The target is the UPF0058 protein MTH_224 from Methanothermobacter thermautotrophicus.

Target sequence: MYKDEMIQLHQFLVYVLKYLENGYDIKDECEEYFSLNISPHHIHRTKAEHKYAIFVLSSAISEILARKEGNNLPPNVVNGLSELARRSRKEVVKMEARLEAK

Starting binder sequence: QDRFDEAMERAKELADGKLSISEIKILESEVLDPVVKVFKYDDGGYADESINLFQSLVRAIMSVIIKAKANQ

Predicted structure:
Amino acid sequence: MYKDEMIQLHQFLVYVLKYLENGYDIKDECEEYFSLNISPHHIHRTKAEHKYAIFVLSSAISEILARKEGNNLPPNVVNGLSELARRSRKEVVKMEARLEAK
Amino acid sequence: QDRFDEAMERAKELADGKLSISEIKILESEVLDPVVKVFKYDDGGYADESINLFQSLVRAIMSVIIKAKANQ
Repeated sequence: MYKDEMIQLHQFLVYVLKYLENGYDIKDECEEYFSLNISPHHIHRTKAEHKYAIFVLSSAISEILARKEGNNLPPNVVNGLSELARRSRKEVVKMEARLEAK
Repeated sequence: QDRFDEAMERAKELADGKLSISEIKILESEVLDPVVKVFKYDDGGYADESINLFQSLVRAIMSVIIKAKANQ
């Protein structure tokens, strides 16, 4: 998988968040994402790190949408994205462990 | 499909609140296929789940934004 496409998906989600920011207080849902310090312009971050950031951010966005009136988001989407973020974190941790074991 | 390049410019306009409903639908279609490509060959073992969840999320995002704009 090409890292460039993953970075572009990451950037798309940041634009969506900027849109939502105009209408809502998004601070609580996005606290984890911001704490990562992984942004789309950090091109030297690994593909695994960008994937992790994408799932954390997508989980946050899904929670924001679930709060809005006329909720069209199935509950399994919110829970599924949170689980993918958890799995992605494990892959980043595993990758760091492999590099240290060398 | 070409890359995310056209979608990124349109997504920037979305963030600024500048897109019409028809342009939002164009952006949705521009993102749905690349989501498949981003995850299809991922070696993490959850590609199909990721594709399904992300496409559902993209559709939900655009639906929420379109509804908000129709109420203006």

All structures and binding effects described here are computed, and none has been measured.

## Mutant 1: A11F and A15I

Two alanines in the binder's first helix grow larger. A11 rests on target F12 and Y15, while A15 touches target Y15 and K18 and hydrogen-bonds to N22 through its backbone. As a variant of the starting design, A11F with A15I is a weaker predicted binder, so the start remains the incumbent, the best design so far.

F11 adds target Q11, and I15 reaches Y19 but loses the hydrogen bond. Binder F4 and M8 also lose contacts, suggesting that the added bulk shifts the helix.

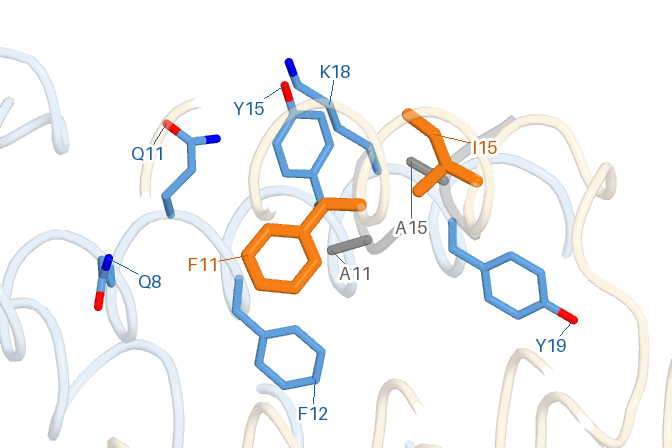
A15I and A11F beside target F12, Y15, K18 and Y19, with old side chains in gray, new ones in orange and target residues in blue. Only one of the repeated predictions is pictured each time, with dashes for its possible hydrogen bonds; the text follows the consensus of the predictions, so the two can differ.

## Mutant 2: D2K and V64L

D2K reverses a charge near the binder's N-terminus, where D2 has no lasting target contact. V64L lengthens a helix 3 residue that touches target L65. The binder ends up with about the same predicted binding, and the incumbent stays.

K2 finds no partner either. L64 adds target K68, but an extra contact need not mean a better interface.

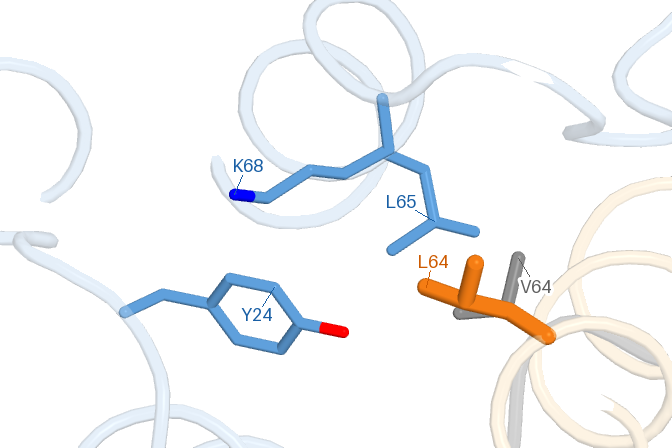
V64L with target Y24, L65 and K68.

## Mutant 3: F4Q and I65W

Here F4Q and I65W are examined. In helix 1, F4 lies across target E5, Q8 and L9, and in helix 3, I65 meets target Y19. Predicted binding is greatly diminished, and neither mutation is kept.

Q4 retains only target Q8, while W65 spreads over F12, V16 and Y19. Lost aromatic packing at position 4 or crowding by the tryptophan could be responsible.

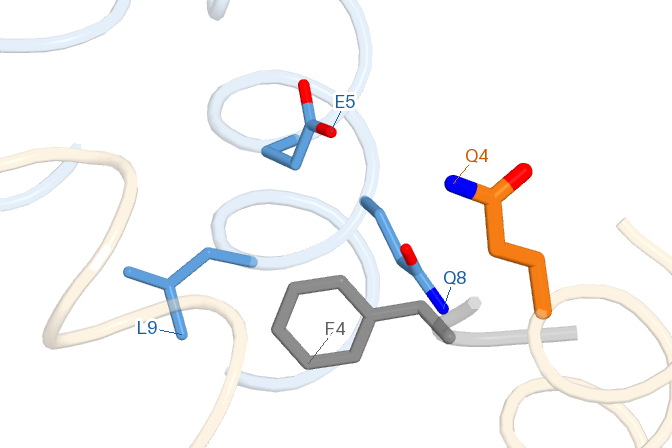
F4Q with target E5, Q8 and L9.

## Mutant 4: A11K and I61F

Binder A11 faces target F12 and Y15, and binder I61, in helix 3, sits against the target's V16, I61 and L65. If A11K and I61F are introduced, the predicted verdict is severe impairment, so both are dropped.

K11 adds target Q11, and F61 trades target I61 for Y19 and L20. Binder F4 loses its packing. A charge beside aromatic rings, or a rigid ring in a space that fits isoleucine, may unseat the binder.

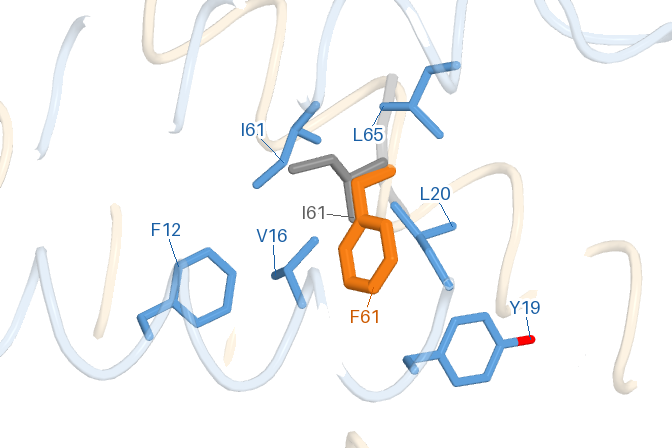
Binder mutation I61F with the target's V16, Y19, L20, I61 and L65.

## Mutant 5: A11F and V38T

A11F again replaces the alanine facing target F12 and Y15, now alongside V38T in helix 2, where valine touches target E5, M6 and L9. This variant is predicted to bind about as effectively as the incumbent, which stays.

T38 hydrogen-bonds to the backbone of target E5 and M6, and F11 adds Q8 and Q11. Phenylalanine is tolerated in this pairing, so the loss in mutant 1 may owe more to A15I, unless T38 offsets a cost here.

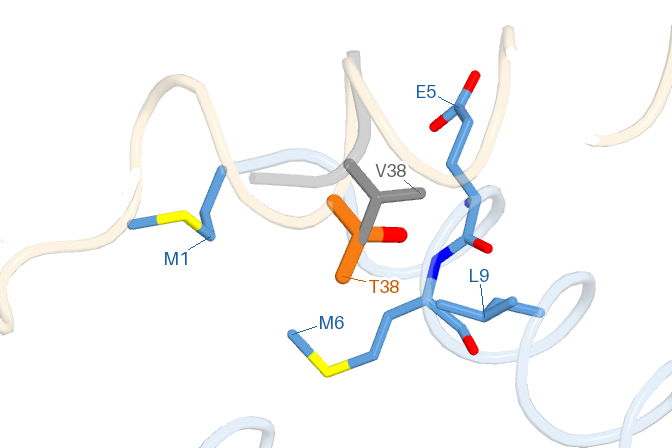
V38T with target M1, E5, M6 and L9.

## Mutant 6: L57Y and I65M

In binder helix 3, L57 contacts target S58, S62 and L81, and I65 contacts Y19. With L57Y and I65M, modelled binding ends up much as before, and neither is adopted.

Y57 hydrogen-bonds to the backbone of target S58 and reaches L73 and V77, while M65 adds V16. Binder S50 and I61 lose packing, so gains and losses may cancel.

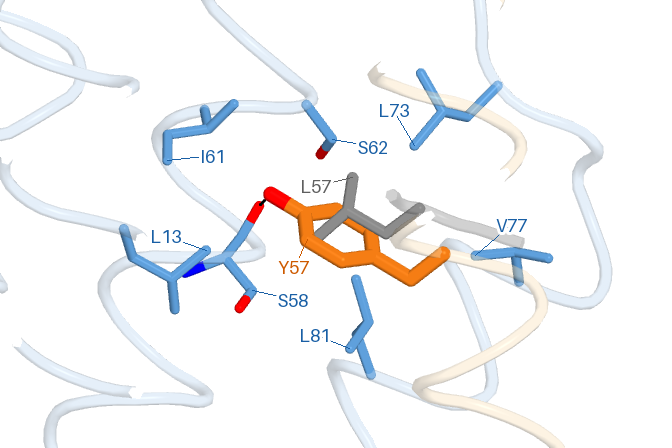
L57Y with target S58, S62, L73, V77 and L81.

## Mutant 7: M8L and A15M

This mutant tests M8L and A15M in helix 1. M8 covers target Q8, Q11 and F12, and A15 meets Y15, K18 and N22. Predicted binding is essentially unaffected, leaving the incumbent in place.

L8 keeps the methionine's partners and adds target Y15, as might be expected of a conservative hydrophobic swap. M15 still touches target Y15 and K18 but lacks the backbone bond to N22, which therefore seems dispensable.

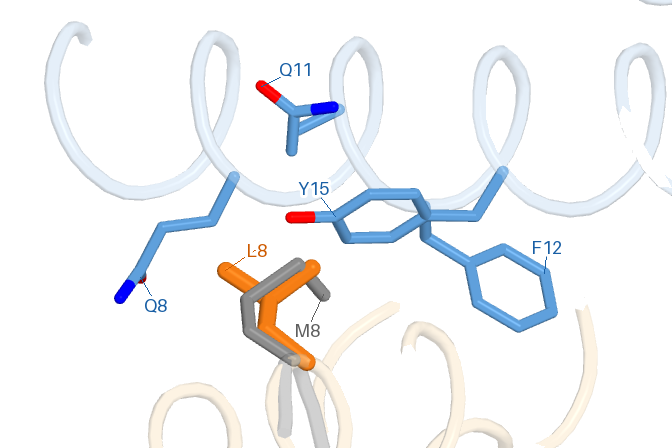
M8L with target Q8, Q11, F12 and Y15.

## Mutant 8: A15G and F54M

A15G removes the methyl group beside target Y15 and K18. F54M replaces a helix 3 ring surrounded by target L9, L13, I54, F55, S58 and L81. With both introduced, the prediction is improvement, and this mutant becomes the incumbent.

M54 keeps all those partners except L81, and its flexible chain may fit this largely hydrophobic patch more easily. G15 only grazes the target, but neighbouring binder D16 gains a salt bridge to target K18. Either mutation could supply the benefit.

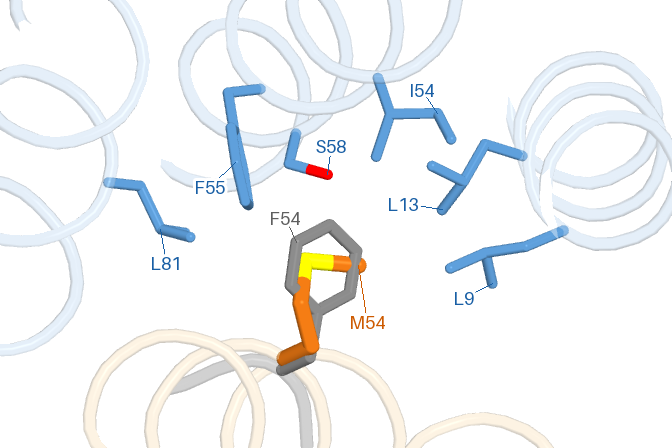
F54M with target L9, L13, I54, F55, S58 and L81.

## Mutant 9: L14F and P34L

Binder L14, in helix 1, only brushes target V16 and Y19, and P34, in helix 2, has no consistent partner. The variant carrying L14F and P34L is a stronger predicted binder and takes over as incumbent.

F14 settles against target F12 and V16, and L34 against E5, Q8 and L9. Both appear to fill underused space with nonpolar surface. Replacing proline, which cannot donate a backbone hydrogen bond, may also steady helix 2.

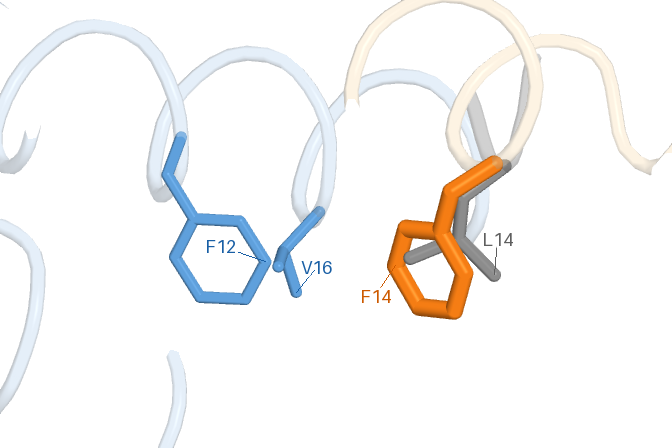
L14F with target F12 and V16.

## Mutant 10: D2N and G44S

Two binder loop positions change: D2, which has no stable target contact, and G44, which skims target E91. With D2N and G44S, predicted binding ends up slightly better, and both pass into the incumbent.

N2 hydrogen-bonds to target E5 and Q8, whereas S44 only skims K51 and E91. The small gain plausibly comes from the neutral amide, which can donate a hydrogen bond to a glutamate that aspartate would repel, though the pairing leaves this unproven.

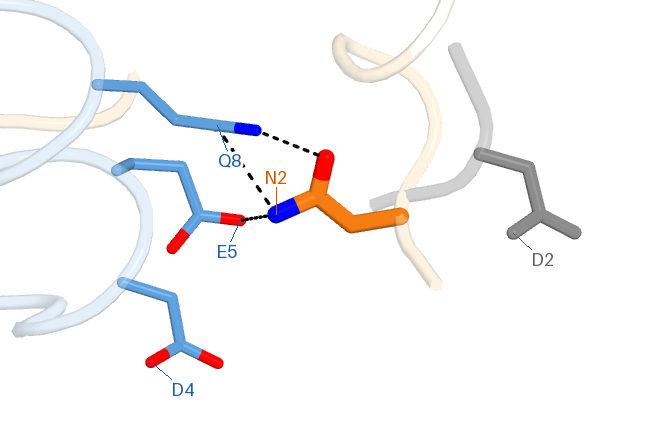
D2N with target D4, E5 and Q8.

## Mutant 11: G15W and F39D

Next come G15W and F39D. G15 lies at the fringe of target Y15, K18, Y19 and N22, and F39, in helix 2, presses on target L9, K51 and F55. Computed binding falls sharply, and the incumbent stands.

D39 makes no lasting contact, probably because a short, charged side chain cannot replace a ring on nonpolar surface. W15 lies on target Y15 and Y19, but binder D16 loses its salt bridge, which may add to the cost.

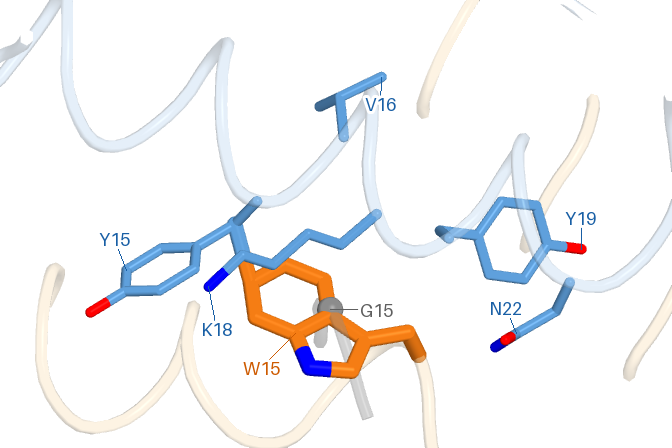
G15W with target Y15, K18, Y19 and N22.

## Mutant 12: L34N and D42Y

Binder L34 covers target E5, Q8 and L9, and loop residue D42 forms a salt bridge with target K51. If L34N and D42Y are made, the expected result is much weaker binding, so neither is retained.

N34 hydrogen-bonds to target Q8 and the E5 backbone but leaves L9. Y42 touches target M1 and hydrogen-bonds to K51 and E91. These new bonds apparently cannot repay the lost hydrophobic contact and charge pair.

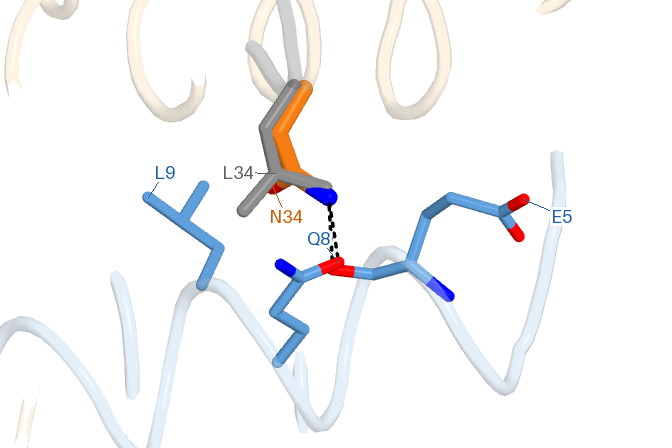
L34N with target E5, Q8 and L9.

## Mutant 13: M54L and K67G

In the incumbent's helix 3, M54 contacts target L9, I54, F55 and S58, while K67 has no regular partner. The variant with M54L and K67G is a weaker predicted binder and is set aside.

L54 gains target L81 but loses L9 and S58. Branched leucine may fit less well than methionine. G67 makes no steady contact either, but glycine could loosen the helix.

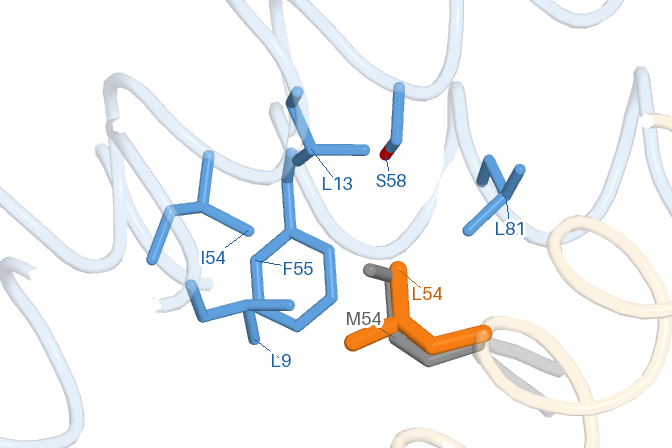
M54L with target L9, I54, F55, S58 and L81.

## Mutant 14: L34V and K37R

In helix 2, L34V shortens the side chain over target E5, Q8 and L9, and K37R replaces a lysine lying against target Y2 and E5. The binder ends up binding worse in the model, so the incumbent holds.

R37 forms a salt bridge with target E5 but leaves Y2, and V34 scarcely reaches the leucine's partners. Together with mutant 12, this suggests that position 34 needs reach as well as hydrophobicity.

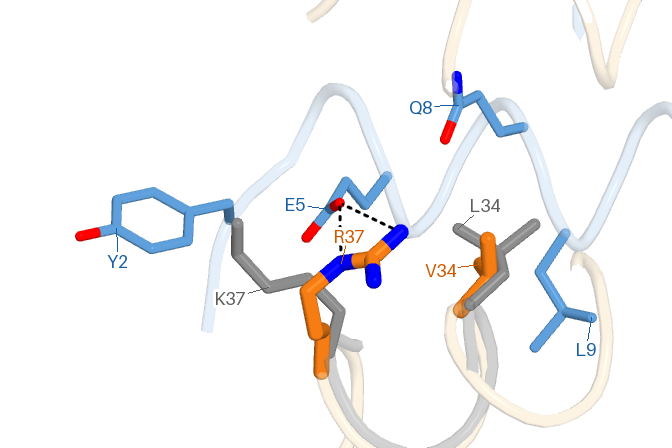
L34V and K37R with target Y2, E5, Q8 and L9.

## Mutant 15: A11L and Y41W

Here the mutations are A11L and Y41W. In the incumbent, A11 touches target Y15, and loop residue Y41 touches target Y2. Predicted binding is diminished, and both are discarded.

L11 adds target Q8, Q11 and F12, and W41 moves to M1. Binder N2 and D5 lose hydrogen bonds to target E5 and Q8 respectively, perhaps because helix 1 shifts to accommodate the leucine.

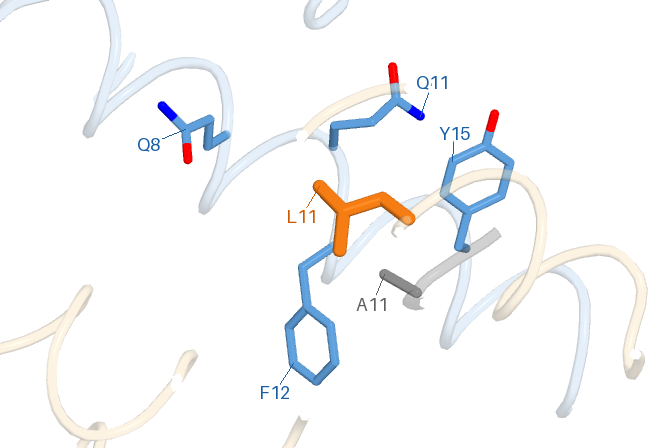
A11L with target Q8, Q11, F12 and Y15.

## Mutant 16: K37I and S50Y

Binder K37 lies against target Y2 and E5, and S50, in helix 3, against F55. If K37I and S50Y are introduced, the predicted verdict is no real change, and the incumbent remains.

I37 keeps the lysine's partners, hinting that charge matters little there. Y50 adds target K51 and L84, but binder Y46 loses its contact with L84 and its hydrogen bond to E91, so one tyrosine may simply displace the other.

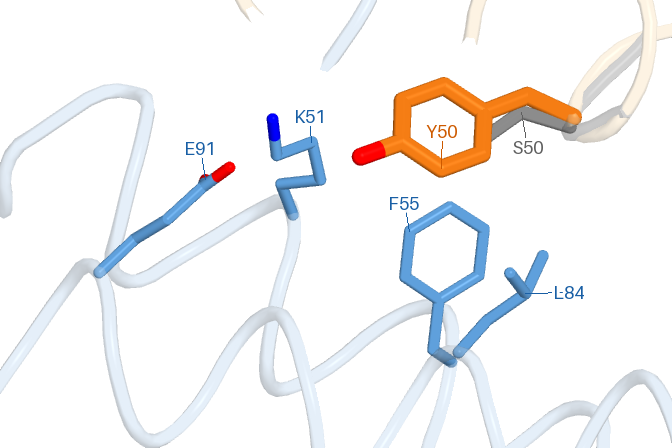
S50Y with target K51, F55, L84 and E91.

## The best design and what the target wants

Mutant 10 is the best overall. It carries D2N, L14F, A15G, P34L, G44S and F54M, and is predicted to bind far better than the start, with a confidently modelled interface.

Final binder sequence: QNRFDEAMERAKEFGDGKLSISEIKILESEVLDLVVKVFKYDDSGYADESINLMQSLVRAIMSVIIKAKANQ

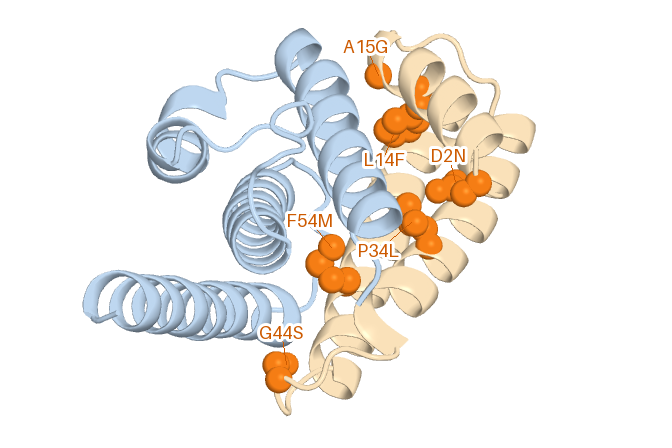
The final complex, with the target in pale blue, the binder in pale orange and side chains that differ from the start as orange spheres.

The predictions favor a broad hydrophobic face on the binder, although the paired mutations make each single preference an inference. Around target L9 and F55, that means leucine at binder position 34, an aromatic ring at 39 and flexible methionine at 54. Binder M8, F14, I61 and I65 cover the stretch from target F12 to Y19, while binder L53 and L57 cover target L81. Polar partners complete the interface: binder N2 and D5 hydrogen-bond to target Q8, N2 also to E5, and acidic D16, D42 and E49 pair with target K18, K51 and R87 respectively.

The predictions also favor small residues at binder positions 11 and 15, where no mutant with a larger one improves on its incumbent. They argue against polar replacements for binder F4, L34 or F39, against shortening L34, and against giving up nonpolar packing or a salt bridge merely to add hydrogen bonds.